Interviewer: The site on this NIPSNAP family protein from Flavobacterium mixes aromatic rings with both positive and negative side chains, so a binder has to cover greasy surface without stranding the charges beside it.

The target sequence is MITCHLKYVIDPYQLEVFEDYGKRWIKIVNRLGGQHHGYFMPSEGANNIAYALFSFPSFADYENYRKAMFSKDDKECVDAFKLAEDTRCIISYERTFLSPVFE

The starting design, a 76-residue minibinder, is GESLFMQFRREARALERELGLLDAAEEIIELAERYAERIEAARASGDNPREDAFDLDDVRQQRRSYRRLARRRRRR

Folding the sequences together gives this model.
């Protein structure tokens, strides 16, 4: 199993747009064979940092997801990318691949 | 298809198994540079710029990590 961790630096004036972006990706990841663990929006403390976590059974499953998410025929993915591009709600991001540990 | 980032990771892990992490670091930096060049060349064709940007960012993050390891080695 592989877990993808994302740290986002967000435009604090566009937190509502980023929340919409996150809800879209939760649905997309789950549709494309992943398990999304959620988007974690700013609460107390820093007002512009968010996190997301999702998992796939293997890197091969993640690779299939990655090809599907960039398909020009997948309207949900295209619209989600366009939302972020048009609004510039995401200033930067850092992606880390993790090996999860469970009991 | 395997993404260019995953091709890079597969080759980098093979070098680590063969040479050990510290000894492999310089070769993996060079490997990352070659993969970044391949991705930038692919961007010139313009086929899938979103995917190419993701691959480039991932490869560059790995290069920075191995550069830190290589600096430790060069303190001989």

How should we read the comparisons?

Designer: Each design is compared with the parent sequence, meaning the best one so far. All structures and binding effects are computed estimates that only experiments could confirm.

Interviewer: In the binder's third helix, E51 forms a salt bridge with target K67 and rests against F70. Would ordering E51P give me a better binder?

Designer: No, a predicted worse binder, with no reliable placement on the target. Proline removes the charge and cannot donate a backbone hydrogen bond, which may disturb the helix.

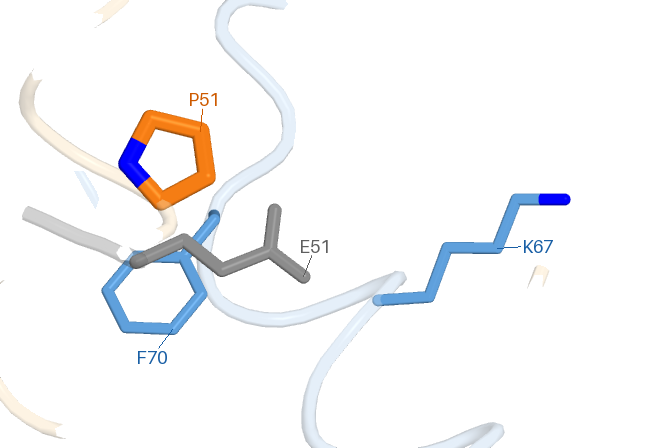
E51P beside target K67 and F70, with the old side chain gray, the new one orange and target residues blue. Only one of the repeated predictions is pictured each time, with dashes for its possible hydrogen bonds; the text counts only contacts that most of the models share.

Interviewer: Binder F5, in the first helix, lies against target F97, while Q61, in the third, grazes target E94 and R95. Would you expect F5V+Q61R to help engagement?

Designer: No, it is predicted to hinder engagement, and the binding pose becomes uncertain. Valine may be too short to reach F97, or arginine may be unwelcome near R95, but the effects cannot be separated.

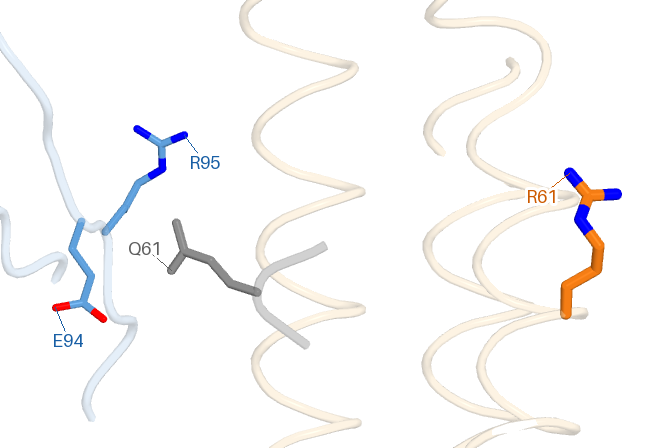
Q61R near target E94 and R95, with the variant laid onto the parent's pose.

Interviewer: Binder D55, also in the third helix, pairs with target R66. How does D55Y+Q61A, which also replaces that lightly touching glutamine, affect the bound state?

Designer: The modelled bound state is destabilised, leaving no trustworthy pose. Losing the acid opposite R66 is a plausible cause, though the alanine could contribute.

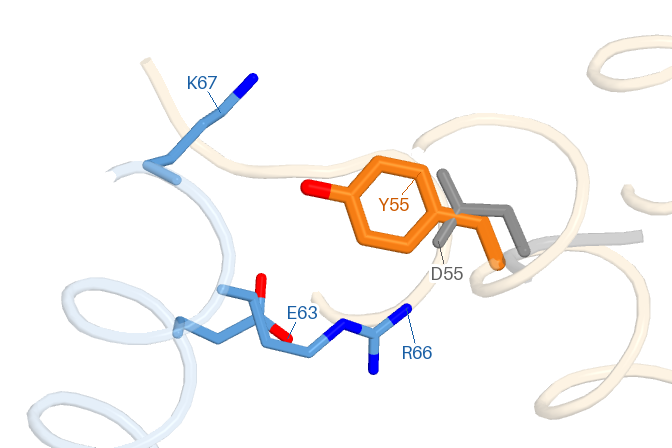
D55Y with target E63, R66 and K67.

Interviewer: Would ordering D55E, at that same partner of target R66, give me a better binder?

Designer: No, a predicted equivalent binder. Glutamate keeps the salt bridge, so the charge seems to matter more than the exact length. The parent keeps D55.

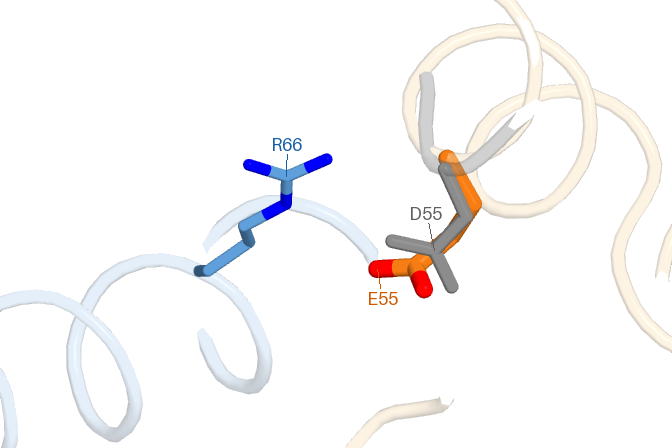
D55E opposite target R66.

Interviewer: Binder F54 sits among target R66, M69, F70, F81 and R95. Should F54W help engagement?

Designer: No, predicted engagement seems unaffected. Tryptophan keeps these contacts except the one with R66. The patch apparently accepts a larger ring without rewarding it, and F54 stays.

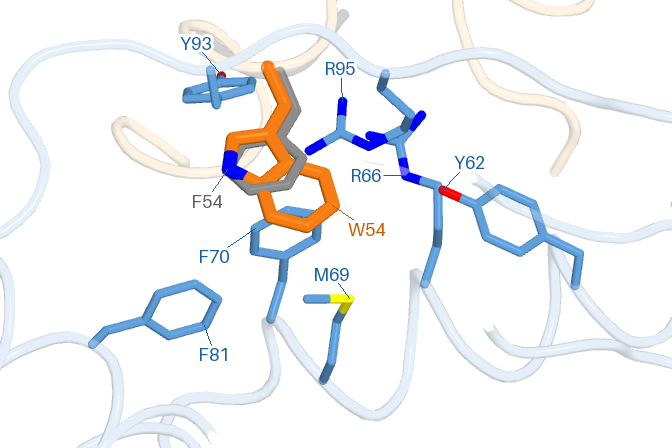
F54W among target Y62, R66, M69, F70, F81, Y93 and R95.

Interviewer: Binder D57 hydrogen-bonds to Y93, on a target strand. How would you characterise the impact of D57N?

Designer: The computed bound state is greatly stabilised, and this becomes the parent sequence. Asparagine lies against Y93 and hydrogen-bonds to its backbone. Its amide can donate a hydrogen bond, which a charged aspartate cannot, and probably costs less to bury. Elsewhere, binder E51 pairs with target R66 and binder D58 settles against R95, while binder D47 loses its bond to K72 and F54 its contact with R66.

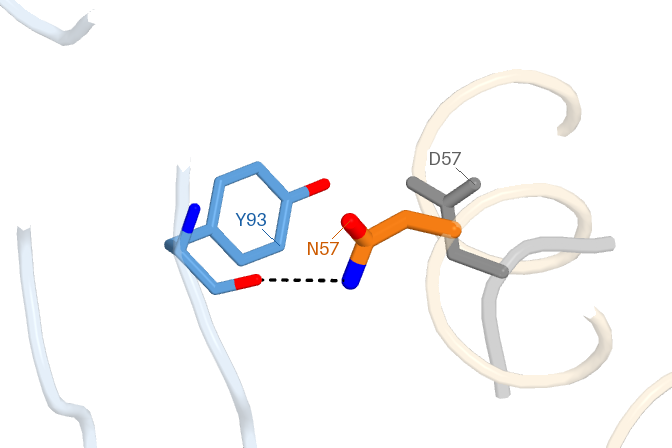
D57N beside target Y93.

Interviewer: Binder Q61 now touches target E94 and hydrogen-bonds to the backbone of R95. Would ordering Q61N improve on this parent?

Designer: No, the prediction is an equivalent binder. The shorter amide still touches E94 and bonds to the Y93 backbone instead, apparently an even trade. The parent is unchanged.

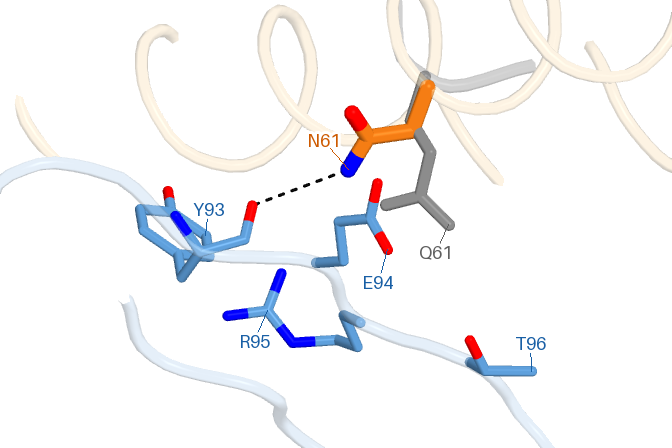
Q61N near target Y93, E94, R95 and T96.

Interviewer: Binder F5 only brushes target F97 in this parent. Would you expect F5L to help?

Designer: No, it is predicted to hinder engagement severely, with no dependable pose. So light a contact does not explain that. The ring might support the binder's own helix packing.

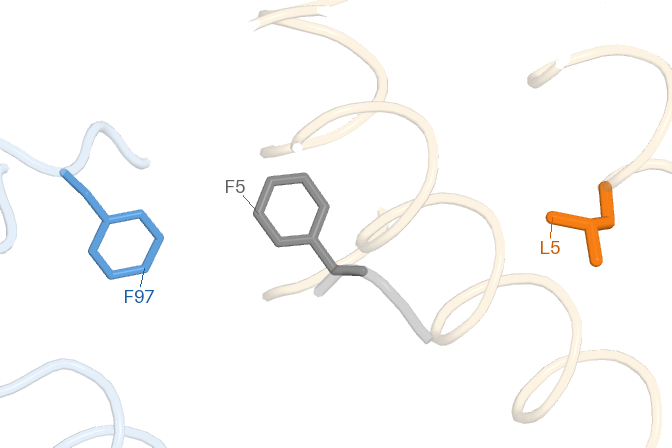
F5L near target F97, with the variant laid onto the parent's pose.

Interviewer: Binder E51 currently pairs with target R66 and leans on F70. What does E51F do to the bound state?

Designer: It is strongly destabilised in the prediction, and no convincing pose emerges. A ring might seem suited to F70, but like proline it removes an acid from beside target R66 and K67, which is probably costly.

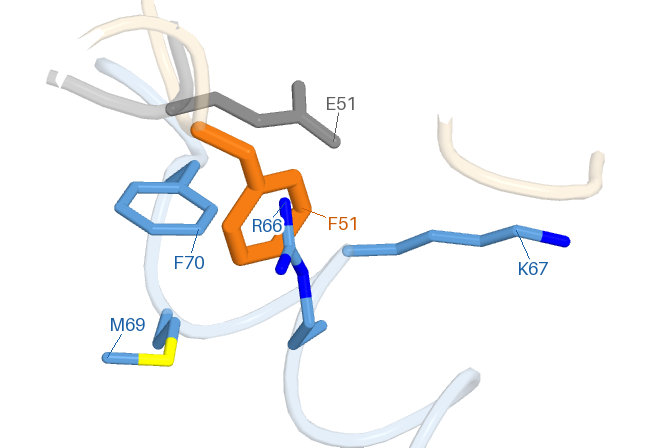
E51F near target R66, K67, M69 and F70, with the variant laid onto the parent's pose.

Interviewer: Binder N57 bonds to the target's Y93 backbone, and Q61 to its R95 backbone. Would ordering N57D+Q61R give me a better binder?

Designer: No, a far worse one is predicted, without a credible pose. This undoes the earlier gain at 57, which could be explanation enough, so the arginine cannot be judged separately.

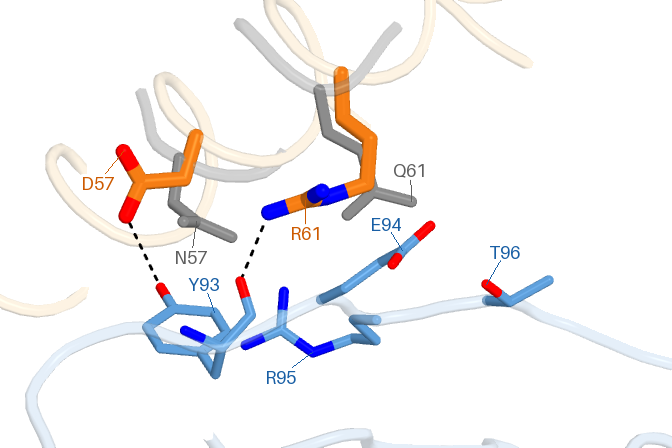
N57D+Q61R with target Y93, E94, R95 and T96.

Interviewer: Binder N57 also rests against target Y93. Should N57L help engagement?

Designer: No, it is expected to hinder it. Leucine still touches Y93 but cannot make the backbone bond. Binder D47, N48 and D58 gain polar contacts, while E51 loses target R66 and F54 loses M69. Simply being uncharged at 57 appears insufficient.

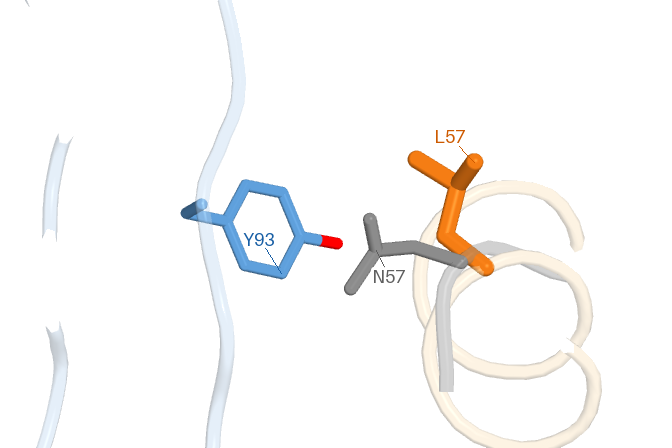
N57L beside target Y93.

Interviewer: Binder Q62, in the third helix, has no consistent target contact. How does Q62R affect the bound state?

Designer: The modelled bound state is stabilised, so R62 joins N57 in the parent sequence. The arginine only skims target F97. However, binder M6 gains contact with target Y62, binder R9 with F59, and binder F54 with R66, though E51 loses its bridge to R66. The benefit may be indirect, through how the helices sit.

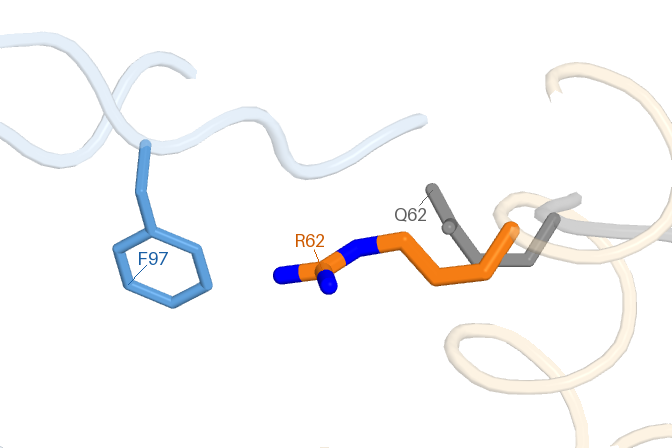
Q62R near target F97.

Interviewer: Binder E51 now just rests on target F70, while Q61 touches target E94 and R95 and bonds to T96 and the R95 backbone. Would ordering E51G+Q61D give me a better binder?

Designer: No, a predicted far worse binder. Glycine scarcely reaches F70 and tends to loosen helices. Aspartate keeps the R95 backbone bond but loses T96 and puts negative charge beside E94. Either substitution could be responsible.

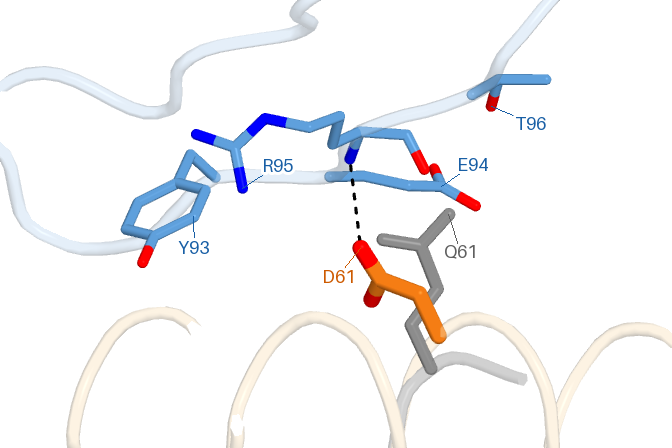
Q61D near target Y93, E94, R95 and T96.

Interviewer: Binder M6, in the first helix, contacts target F59, Y62 and E63, and Q61 has the contacts just described. Would you expect M6F+Q61N to help?

Designer: Yes, it should help predicted engagement, and both substitutions enter the parent sequence. F6 keeps methionine's partners and also reaches target R66, while N61 retains only the E94 contact. A ring plausibly suits that aromatic patch, and Q61N was neutral earlier, but M6F has no design of its own to establish the credit.

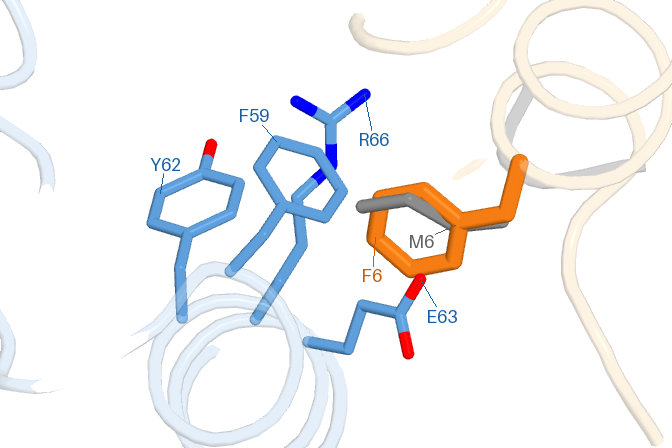
M6F among target F59, Y62, E63 and R66.

Interviewer: Binder R9, a helical turn further along, lies against target F59. What is the impact of R9H?

Designer: The computed bound state is strongly destabilised. Histidine still touches F59. Binder D58 loses its salt bridge to target R66, although F5, E51 and N61 gain contacts. That hardly explains so large a drop; arginine's reach or charge may matter.

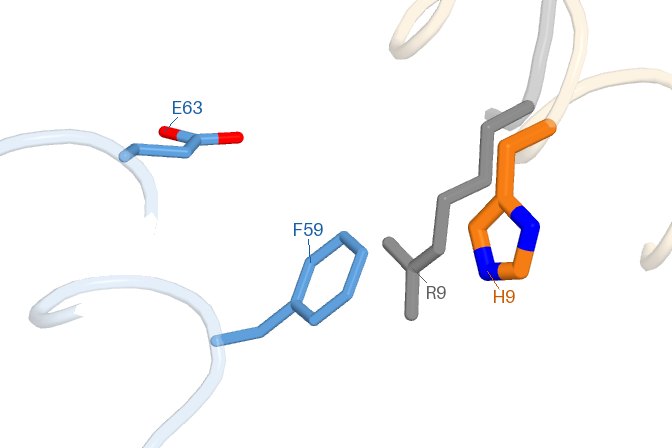
R9H near target F59 and E63.

Interviewer: Would ordering N57S, at the binder residue bonded to the target's Y93 backbone, give me a better binder?

Designer: No, a predicted worse binder. Serine touches Y93 but misses the backbone bond, probably because it is too short. Binder D58 and N61 also lose their packing with target R95 and E94, while F5 gains contact with F97.

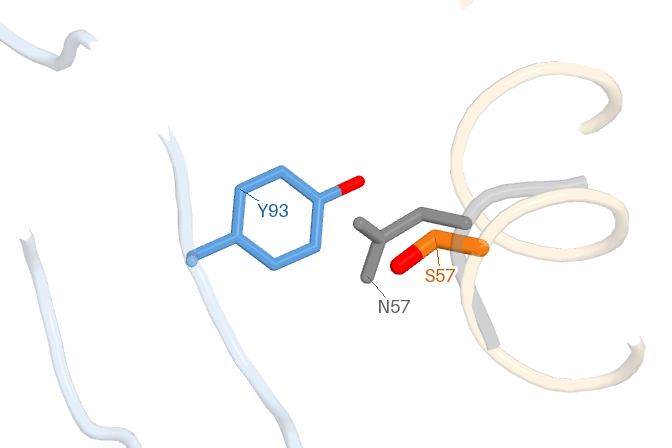
N57S beside target Y93.

Interviewer: Binder E18, in the first helix, makes no regular contact with the target. Should E18R help engagement?

Designer: No, predicted engagement seems unaffected. Arginine finds no steady partner either, so this charge reversal is probably too remote to matter. The parent keeps E18.

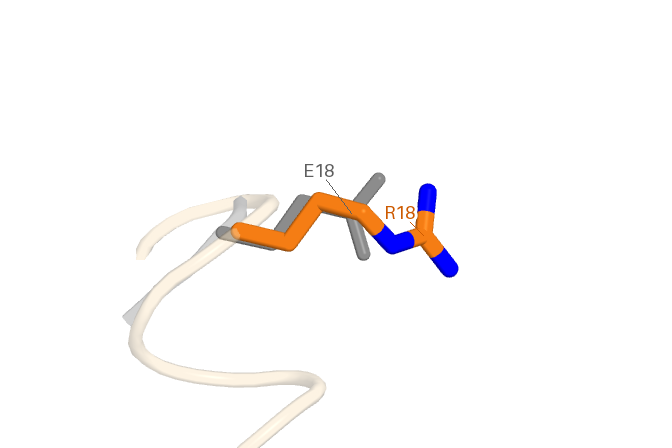
E18R, with no target residue close enough to be drawn.

Interviewer: Which design comes out best overall?

Designer: The one carrying M6F+D57N+Q61N+Q62R. It is predicted to bind far better than the starting design, with a confidently modelled interface.

Its sequence is GESLFFQFRREARALERELGLLDAAEEIIELAERYAERIEAARASGDNPREDAFDLNDVRNRRRSYRRLARRRRRR

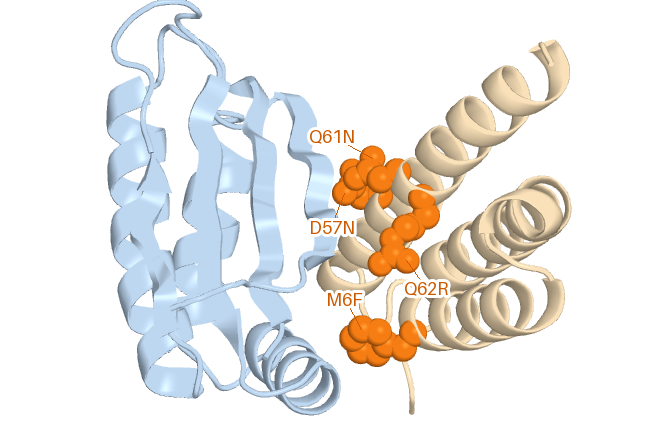
The final complex, with the target pale blue, the binder pale orange and side chains that differ from the start as orange spheres.

Interviewer: What does this target want from a binder?

Designer: The predictions favor an aromatic centre ringed by matched charges. Binder position 54 takes phenylalanine or tryptophan against target M69, F70 and F81. Around it, binder acids at 51, 55 and 58 meet target K67, R66 and R95, and binder R50 pairs with E85. Either acid serves at 55.

The clearest preference is asparagine at binder position 57, which bonds to the target's Y93 backbone where aspartate, leucine and serine do not. A neutral amide suits binder position 61, and arginine helps at 62. On the first helix, the predictions favor keeping F5 and R9, and probably phenylalanine at 6 against target F59 and Y62.

They argue against replacing E51 with proline or a ring, and against shrinking binder F5 or R9. With less certainty, since these substitutions come in pairs, they also discourage glycine at 51, losing the acid at 55, and placing either charge at 61.